How can an antibody Fv improve its predicted grip on a small bacterial toxin?

The target is a YafQ family toxin from Prevotellaceae, part of a type II toxin-antitoxin system. YafQ toxins cut messenger RNA.

Target sequence: MELKVTTQFKKDLKRYKHHVNLMNSLEIVLCRLQEEGEVAPEYLPHPLRGDYKDCMECHVMDDFLLIWFDKSEPVIKLLRLGSHAELFGKGKKK

The site centers on two target helices, one around K10 to K14 and one from V20 to E35, with a strand at L3 to V5 and a loop at K17 to H19 beside them. It mixes three kinds of surface: positive charge from K4, K10, K14 and K17; negative charge from E27 and E35; and nonpolar ground from L13, M23, L26, I28 and L30.

The binder is an antibody Fv with a heavy chain (HC) and a light chain (LC), each numbered sequentially from its first residue. The structures and the binding outcomes below are all computer predictions; nothing here has been measured.

Starting design, HC then LC: VH: EVQLVESGPGLVQPSQSLSITCTVSGFSLTDNDIHWVRQSPGKGLEWLGVIKSGGNINYNAAFISRLSITKDNSKSQVFFKMNSLQPNDTAVYYCDRMISDYVDQGYWGQGTLVTVSA VL: DVLMTQSPLSLPVSLGDQASISCRSSQTDDLQEFFSYLEWYLQKPGQSPKLLIYKESNRSYGVPDRFSGSGSGTDFTLKISRVEAEDLGVYYCFQKLLRQSTFGGGTKLEIK

This is the structural model for those sequences.
């Protein structure tokens, strides 16, 4: 699989670049996603609905989620990285 | 004490396969990645690939068609196989445990010279 | 494919000189840039390579503070503030990426 990033994903990465534990876990998740087109079950992957129709989500670590679009094989688009509250919570506009 | 020891054939005929065994001690293959690197007079150091602790493998793209890396965690051995050798594959072949977030010091084997006769 | 271009190929010095070695990566993928790690190795004659610097600027165990690494993205530099005889040999940069890793071509540090 080929991983592509959006402008927003680059901003999300830049925001969290210095979060060492998150970046280490994200590397493991992204390597498997690139190799196999899926993430390991311990990261709890599942499909999303609504604004993220046709997207997948997983838990990179307790507070942090990765969202990607996988309907464009052999390409996977990385969309968002952030806390549940940041991506879906009351602190953000709908 | 951490050690890596490569064992290979020394001399290989053109078009034949190379097999090298890396035997490790002082650490577990279930917790550590093993990299393969070679060094030749014409090309210096070349990274060939890595077998990850979990068993997944990344190959150098230039070698992926003729290279196979496997391991036996219970024997503490990593197996390197490369097909279709030519004289320019003559090199010293290393296995190594590189530094990582979980490994504070890199360890290289002594290397094994493989000569492909002209 | 990623190339690491290392310069100079040969660096003659007098003992006590400053030395500077550079590496440039052809890698331009934004995702790979965030996960790139750069290392520097010294190989003395008859020995396996030994790690000097990891993650661009961190000295490995036992490496003297006259060695310093810098840079990010595509451009990286190793500096030696005062060259000693034990510093002579061939220096290699090594870039780790998500799936691929690449050595530079080497720089021979030798007495002029």
């Amino acid at each position: 699989m080929e991983l592509k990033v959006t402008t927003q994903f680059k901003k999300d990465l830049k925001r969290y670049k210095h979060h060492v534990n998150l970046m280490n876990s994200l590397e493991i998740v992204l390597c498997r996603l690139q190799e196999e087109g899926e993430v390991a079950p311990e990261y709890l992957p599942h499909p999303l609905r609504g604004d993220y129709k046709d997207c997948m989500e997983c838990h990179v670590m307790d507070d942090f989620l990765l969202i990607w679009f996988d309907k464009s094989e052999p390409v996977i688009k990385l969309l968002r990285l952030g806390s549940h509250a940041e991506l879906f919570g009351k602190g953000k506009k709908k | 004490e951490v050690q890596l020891v490569e064992s290979g054939p020394g001399l290989v005929q053109p078009s034949q396969s190379l097999s090298i065994t890396c035997t490790v001690s002082g650490f577990s293959l279930t917790d550590n990645d093993i990299h393969w690197v070679r060094q030749s007079p014409g090309k210096g150091l070349e990274w060939l690939g890595v077998i990850k602790s979990g068993g997944n493998i990344n190959y150098n793209a230039a070698f992926i068609s003729r290279l196979s890396i496997t391991k036996d965690n219970s024997k503490s051995q990593v197996f390197f196989k490369m097909n279709s050798l030519q004289p320019n594959d003559t090199a010293v072949y290393y296995c190594d445990r590189m530094i990582s977030d979980y490994v504070d010091q890199g360890y290289w084997g002594q290397g094994t010279l493989v000569t492909v006769s002209a | 494919d990623v190339l690491m271009t290392q310069s100079p190929l040969s660096l003659p010095v007098s003992l006590g000189d400053q030395a500077s070695i550079s590496c440039r990566s052809s890698q331009t993928d934004d995702l790979q840039e965030f996960f790139s790690y750069l290392e520097w190795y010294l190989q003395k004659p008859g020995q396996s390579p030994k790690l000097l610097i990891y993650k661009e600027s961190n000295r490995s165990y036992g490496v003297p503070d006259r060695f310093s690494g810098s840079g990010s993205g595509t451009d990286f530099t190793l500096k030696i503030s005062r060259v000693e005889a034990e510093d002579l040999g061939v220096y290699y940069c090594f870039q780790k990426l998500l799936r691929q890793s690449t050595f530079g071509g080497g720089t021979k540090l030798e007495i002029k």

In the starting model, LC does most of the work. LC D30 pairs with target K10, LC R99 pairs with target E35, and LC L31, F34, F35 and L98 cover nonpolar ground. HC adds hydrogen bonds from N56 to target E35 and from D101 to target N24. This is the first working design.

Problem: True or false: relative to the working design, I to V at HC position 34 plus E to P at LC position 33 would favor binding to the target. Neither original residue has a steady target contact.

Solution: False; the pair is predicted to disfavor binding, and the working design stands. The model gives no reliable placement for the new side chains, so the contacts offer no explanation.

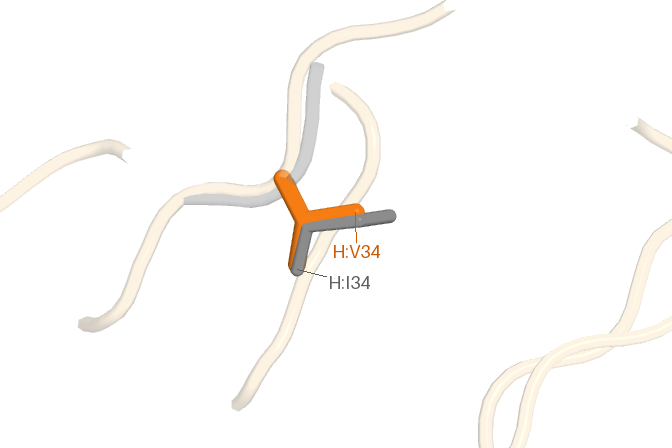
Close-up of I to V at HC position 34, laid onto the earlier design's pose, with the old side chain gray and the new one orange; no target residue is close enough to be drawn. Throughout, dashed lines are the polar contacts of just the one model drawn; only those that persist from model to model count as bonds in the text.

Problem: Is binding preserved in the variant with S to V at position 53, G to L at position 54 and N to H at position 58, all in HC? S53 and G54 have no steady contact, and N58 only grazes target E35.

Solution: Preserved and, by prediction, improved; all three mutations carry forward. The binder shifts on the target. HC L54 now covers target N24 and I28, V53 lies near N24, and H58 lies near E27 and C31. HC K52 pairs with E27, and HC Y102 hydrogen-bonds to the backbone of K17, while LC D30 loses its pairing with K10. A likely reason is the added nonpolar surface against I28, though the three mutations can't be separated.

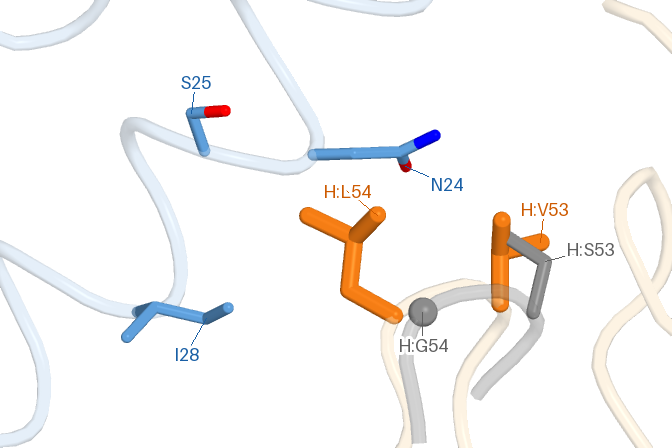
Close-up of G to L at HC position 54 and S to V at HC position 53, with the old binder laid onto the new pose and target N24, S25 and I28 drawn.

Problem: Does V to S at HC position 53 with D to P at HC position 101 confer improved recognition of the target? V53 lies near target N24, and D101 is now only marginally in touch with target K17.

Solution: No, predicted recognition worsens greatly, so neither mutation is kept. S53 stays near N24, but P101 reaches nothing, and HC Y102 loses its hydrogen bond to the K17 backbone. LC D30 regains its pairing with K10, which evidently doesn't compensate. Proline's rigidity may disturb the loop that holds Y102, though S53 could also contribute.

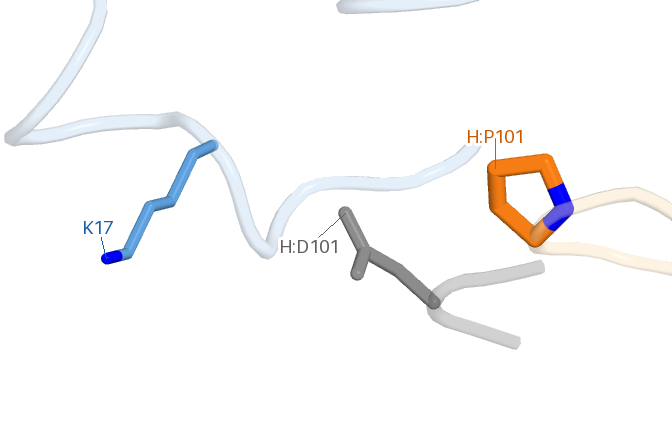
Close-up of D to P at HC position 101, with target K17 drawn.

Problem: True or false: T to S at HC position 30, D to N at HC position 33 and D to E at LC position 30 together would favor binding. The two HC residues have no steady contact; LC D30 sits lightly against target V5 and K10.

Solution: False; predicted binding is about unchanged, and the working design stays as it was. LC E30 rests on V5 and pairs with K10, while the HC replacements still touch nothing. Glutamate keeps the negative charge, which probably helps it fit here.

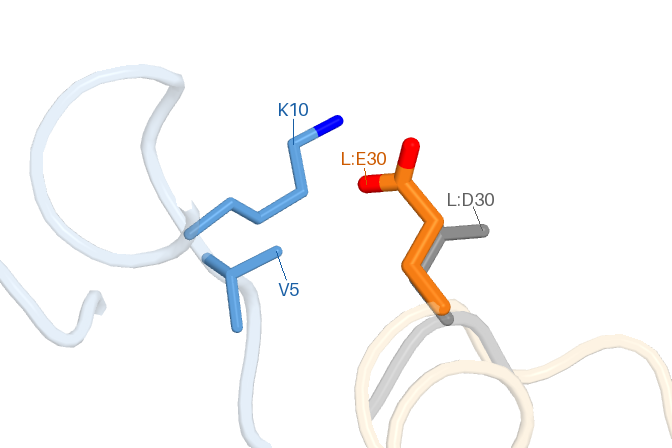
Close-up of D to E at LC position 30, with target V5 and K10 drawn.

Problem: Is binding preserved with D to S at position 30, L to K at position 31 and F to L at position 34, all in LC? D30 is near target V5 and K10, L31 covers L3, V5, L30 and L78, and F34 covers L13, K14 and K17.

Solution: No, it is predicted to be much reduced, and the mutations are dropped. The new side chains have no dependable modelled position. One plausible reason is that K31 puts a charge where leucine met nonpolar residues, but the three changes are not isolated.

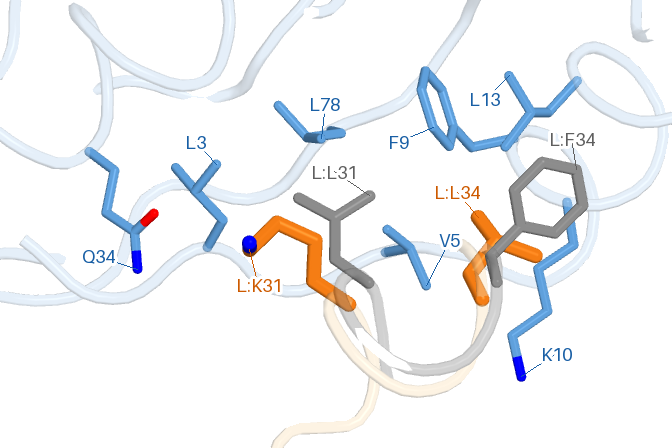
Close-up of L to K at LC position 31 and F to L at LC position 34, with target L3, V5, F9, K10, L13, Q34 and L78 drawn.

Problem: Does N to Q at HC position 56 with D to S at LC position 30 confer improved recognition? HC N56 rests on target I28, and LC D30 is near V5 and K10.

Solution: No, predicted recognition is far worse, and the working design is unchanged. Q56 still rests on I28, and LC S30 even gains a hydrogen bond to the backbone of L3, but HC Y102 loses its bond to the K17 backbone. Serine also removes a negative charge near K10, a possible cause that this pair cannot prove.

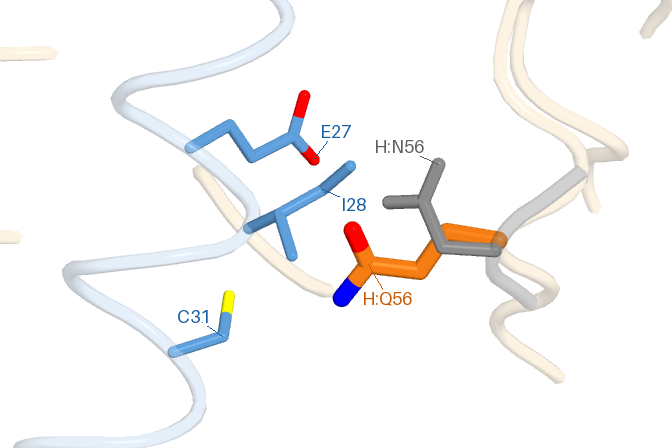
Close-up of N to Q at HC position 56, with target E27, I28 and C31 drawn.

Problem: True or false: L to T at position 31 and F to D at position 34, both in LC, would favor binding. L31 covers target L3, V5, L30 and L78; F34 covers L13, K14 and K17.

Solution: False; the pair is predicted to disfavor binding strongly, and it is not kept. Neither new side chain is placed reliably. Both mutations swap nonpolar surface for polar, which likely suits L3, V5 and L13 poorly.

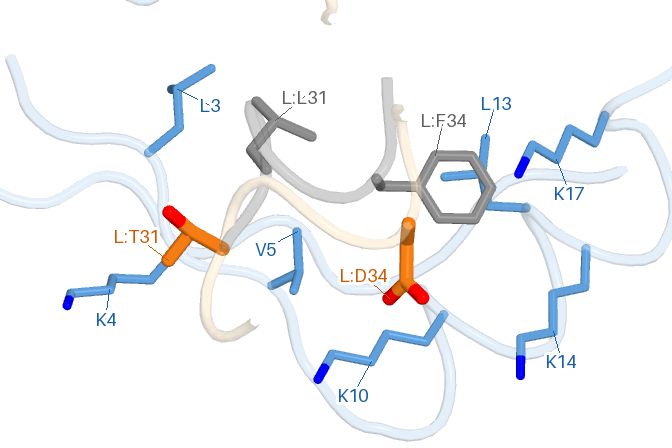
Close-up of L to T at LC position 31 and F to D at LC position 34, with target L3, K4, V5, K10, L13, K14 and K17 drawn.

Problem: Is binding preserved in the variant with Y to G at LC position 37? Y37 has no steady target contact.

Solution: Preserved and predicted to improve, so G37 joins the working design. It touches nothing itself, but its neighbors rearrange: LC D30 hydrogen-bonds to the backbone of V5, and LC F35 reaches M23, while LC L31 gives up L3, V5 and L30. Glycine's small size and flexibility may let the loop settle differently.

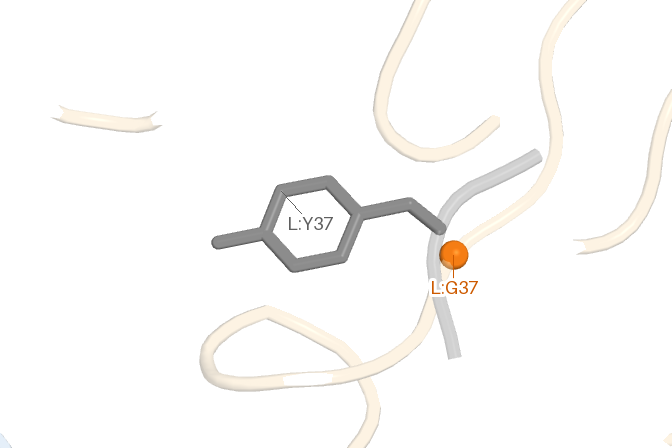
Close-up of Y to G at LC position 37, with the old binder laid onto the new pose; no target residue is close enough to be drawn.

Problem: Does L to I at HC position 54, Y to N at HC position 102 and F to Y at LC position 35 confer improved recognition? HC L54 covers target N24 and I28, HC Y102 bonds to the K17 backbone and covers V20, and LC F35 covers M23, L26, E27 and L30.

Solution: No; recognition is predicted to be about the same, and the working design stays. I54 keeps its contacts. N102 loses the K17 bond, while LC Y35 keeps its nonpolar contacts and adds a hydrogen bond to the M23 backbone. The loss and the gain may offset each other.

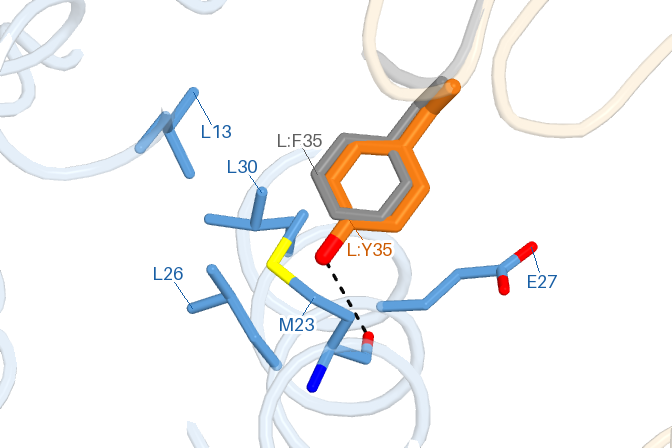
Close-up of F to Y at LC position 35, with target L13, M23, L26, E27 and L30 drawn.

Problem: True or false: L to H at HC position 54, N to V at HC position 56 and R to Q at LC position 99 would favor binding. HC L54 covers target N24 and I28, HC N56 rests on I28, and LC R99 pairs with E35, bonds to Q34 and touches C31.

Solution: False; the set is predicted to disfavor binding strongly and is set aside. H54 loses I28, and V56 keeps it. LC Q99 still bonds to Q34 and adds the C31 backbone, but it lacks the positive charge to pair with E35. That loss is a likely contributor, not a proven one.

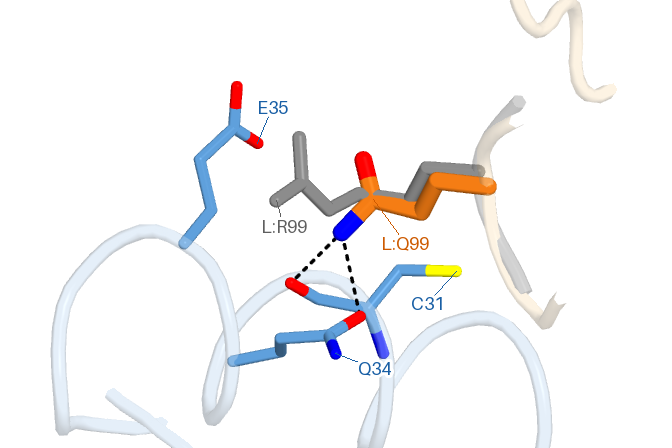
Close-up of R to Q at LC position 99, with target C31, Q34 and E35 drawn.

Problem: Is binding preserved with D to Y at LC position 30? D30 touches target K4 and V5 and bonds to the V5 backbone.

Solution: No, predicted binding is much reduced, and D30 stays. Y30 rests on V5 and K10 but loses K4 and the backbone bond. As the only mutation, it carries the blame: tyrosine is bulkier and lacks the negative charge that suits this lysine-rich corner.

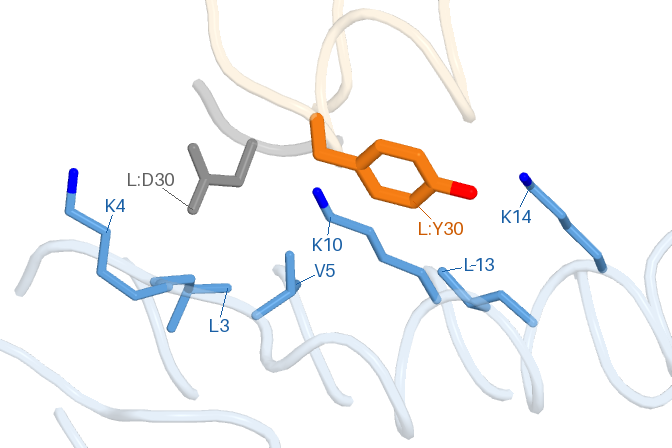
Close-up of D to Y at LC position 30, with target L3, K4, V5, K10, L13 and K14 drawn.

Problem: Does D to A at HC position 101 confer improved recognition? D101 makes only slight contact with target K17.

Solution: No; recognition is predicted to be essentially unaffected, and the working design keeps D101. A101 has no steady contact, which suggests that the aspartate was contributing little.

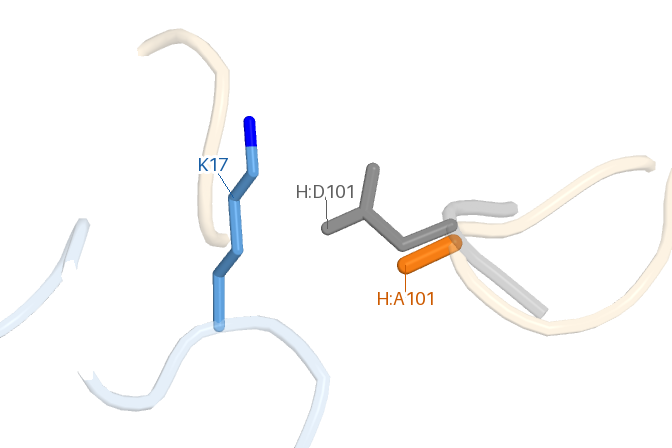
Close-up of D to A at HC position 101, with target K17 drawn.

Problem: True or false: D to L at HC position 101 with S to H at LC position 101 would favor binding. HC D101 is just within reach of target K17; LC S101 has no steady contact.

Solution: True, by prediction, and both mutations carry forward. HC L101 lies near K17 and M23, while LC H101 touches nothing. HC N56 and H58 now each hydrogen-bond to E27. Leucine's nonpolar side chain probably suits M23 better than aspartate, but the pair leaves the credit shared.

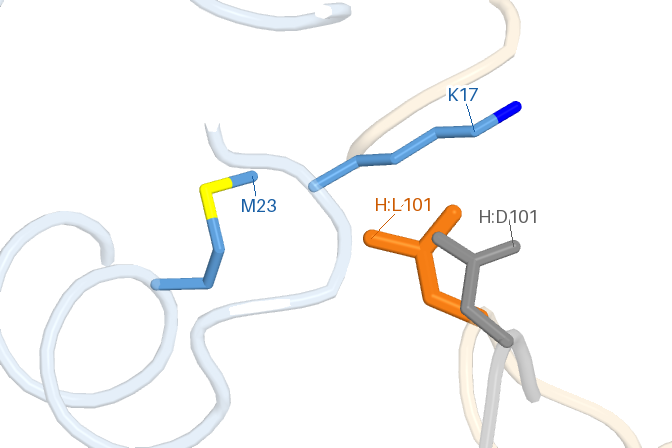
Close-up of D to L at HC position 101, with target K17 and M23 drawn.

Problem: Is binding preserved with D to E at position 30, Q to R at position 32 and E to V at position 56, all in LC? D30 touches target K4 and V5 and bonds to the V5 backbone; the other two have no steady contact.

Solution: No, it is predicted to be reduced, and the working design stands. E30 keeps those contacts and adds a pairing with K4, while R32 and V56 touch nothing. The contacts don't explain the loss. Both other mutations make LC more positive, which may be unwelcome near the target's lysines.

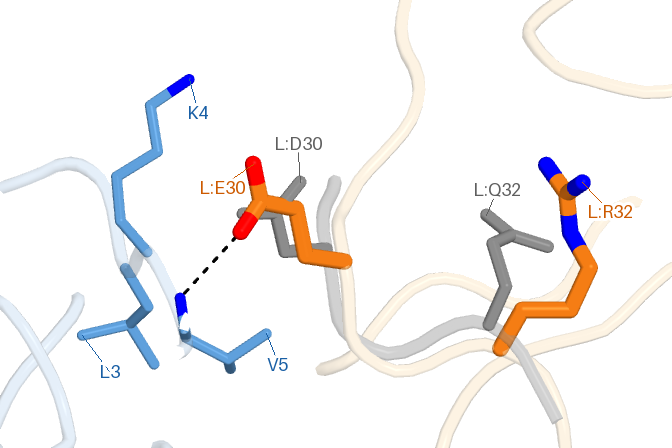
Close-up of D to E at LC position 30 and Q to R at LC position 32, with target L3, K4 and V5 drawn.

Problem: Does L to T at LC position 98 confer improved recognition? L98 covers target L30, C31 and Q34.

Solution: No, predicted recognition worsens greatly, and L98 stays. T98 makes only loose contact with E27, C31 and Q34, and HC N56 and H58 lose their bonds to E27. New LC contacts, L31 with V5 and F34 with K10, don't make up for it. Threonine is smaller and more polar, so it likely fills this nonpolar spot poorly.

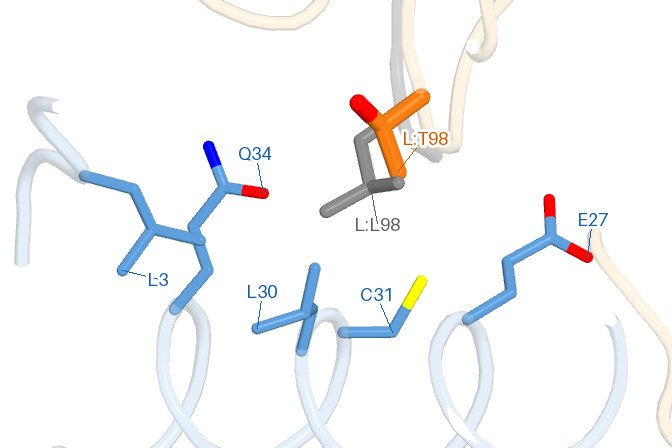
Close-up of L to T at LC position 98, with target L3, E27, L30, C31 and Q34 drawn.

Problem: True or false: I to P at HC position 99 with D to E at LC position 30 would favor binding. HC I99 has no steady contact; LC D30 touches target K4 and V5 and bonds to the V5 backbone.

Solution: False; predicted binding is about unchanged, and neither mutation is adopted. P99 touches nothing, E30 keeps D30's contacts, and HC L101 settles more firmly on M23. Retaining the acid probably explains why position 30 tolerates the swap.

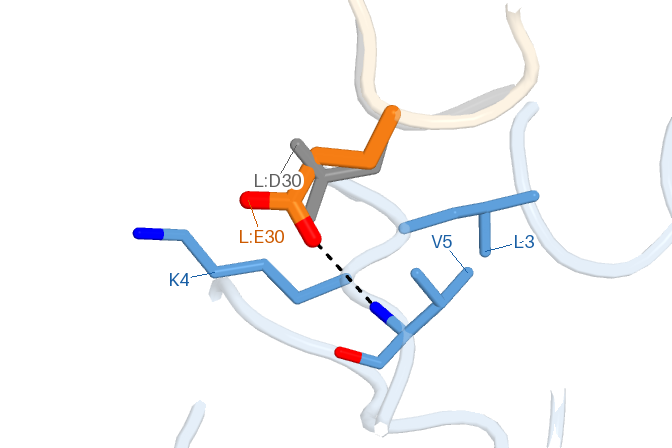
Close-up of D to E at LC position 30, with target L3, K4 and V5 drawn.

The best design overall is therefore the one with V53, L54, H58 and L101 in HC, and G37 and H101 in LC. It is predicted to be far better than the start, with a confidently modelled interface.

Final design, HC then LC: VH: EVQLVESGPGLVQPSQSLSITCTVSGFSLTDNDIHWVRQSPGKGLEWLGVIKVLGNIHYNAAFISRLSITKDNSKSQVFFKMNSLQPNDTAVYYCDRMISLYVDQGYWGQGTLVTVSA VL: DVLMTQSPLSLPVSLGDQASISCRSSQTDDLQEFFSGLEWYLQKPGQSPKLLIYKESNRSYGVPDRFSGSGSGTDFTLKISRVEAEDLGVYYCFQKLLRQHTFGGGTKLEIK

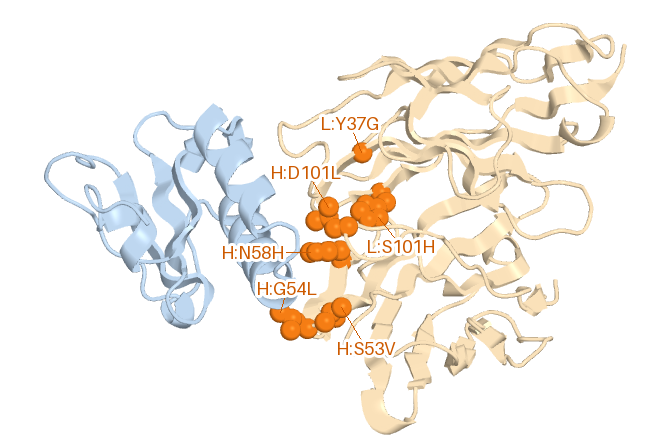
The whole final complex, with the target pale blue, the binder pale orange and the side chains that differ from the start shown as orange spheres.

What does this target want from a binder? The predictions favor an acid at LC position 30, beside target K4, V5 and K10: glutamate is tolerated, tyrosine alone is costly, and serine appears only in losing combinations. They favor leucine at LC position 98, against L30 and C31, where threonine alone is costly. Nonpolar L31 and aromatic F34 in LC also look worth keeping, though they were only changed together. An aromatic at LC position 35 suits the M23 to L30 stretch, and arginine at LC position 99 suits E35, with less certainty because its one replacement came in a group.

On HC, the predictions favor nonpolar side chains at positions 53 and 54 near N24 and I28, and N56 and H58 near E27, again judged from combinations. Position 101 accepts alanine and does well with leucine in a pair; proline there is best avoided. G37 in LC shows that a residue with no target contact can still matter. Above all, avoid removing the acid at LC position 30 or trimming the nonpolar contact at LC position 98.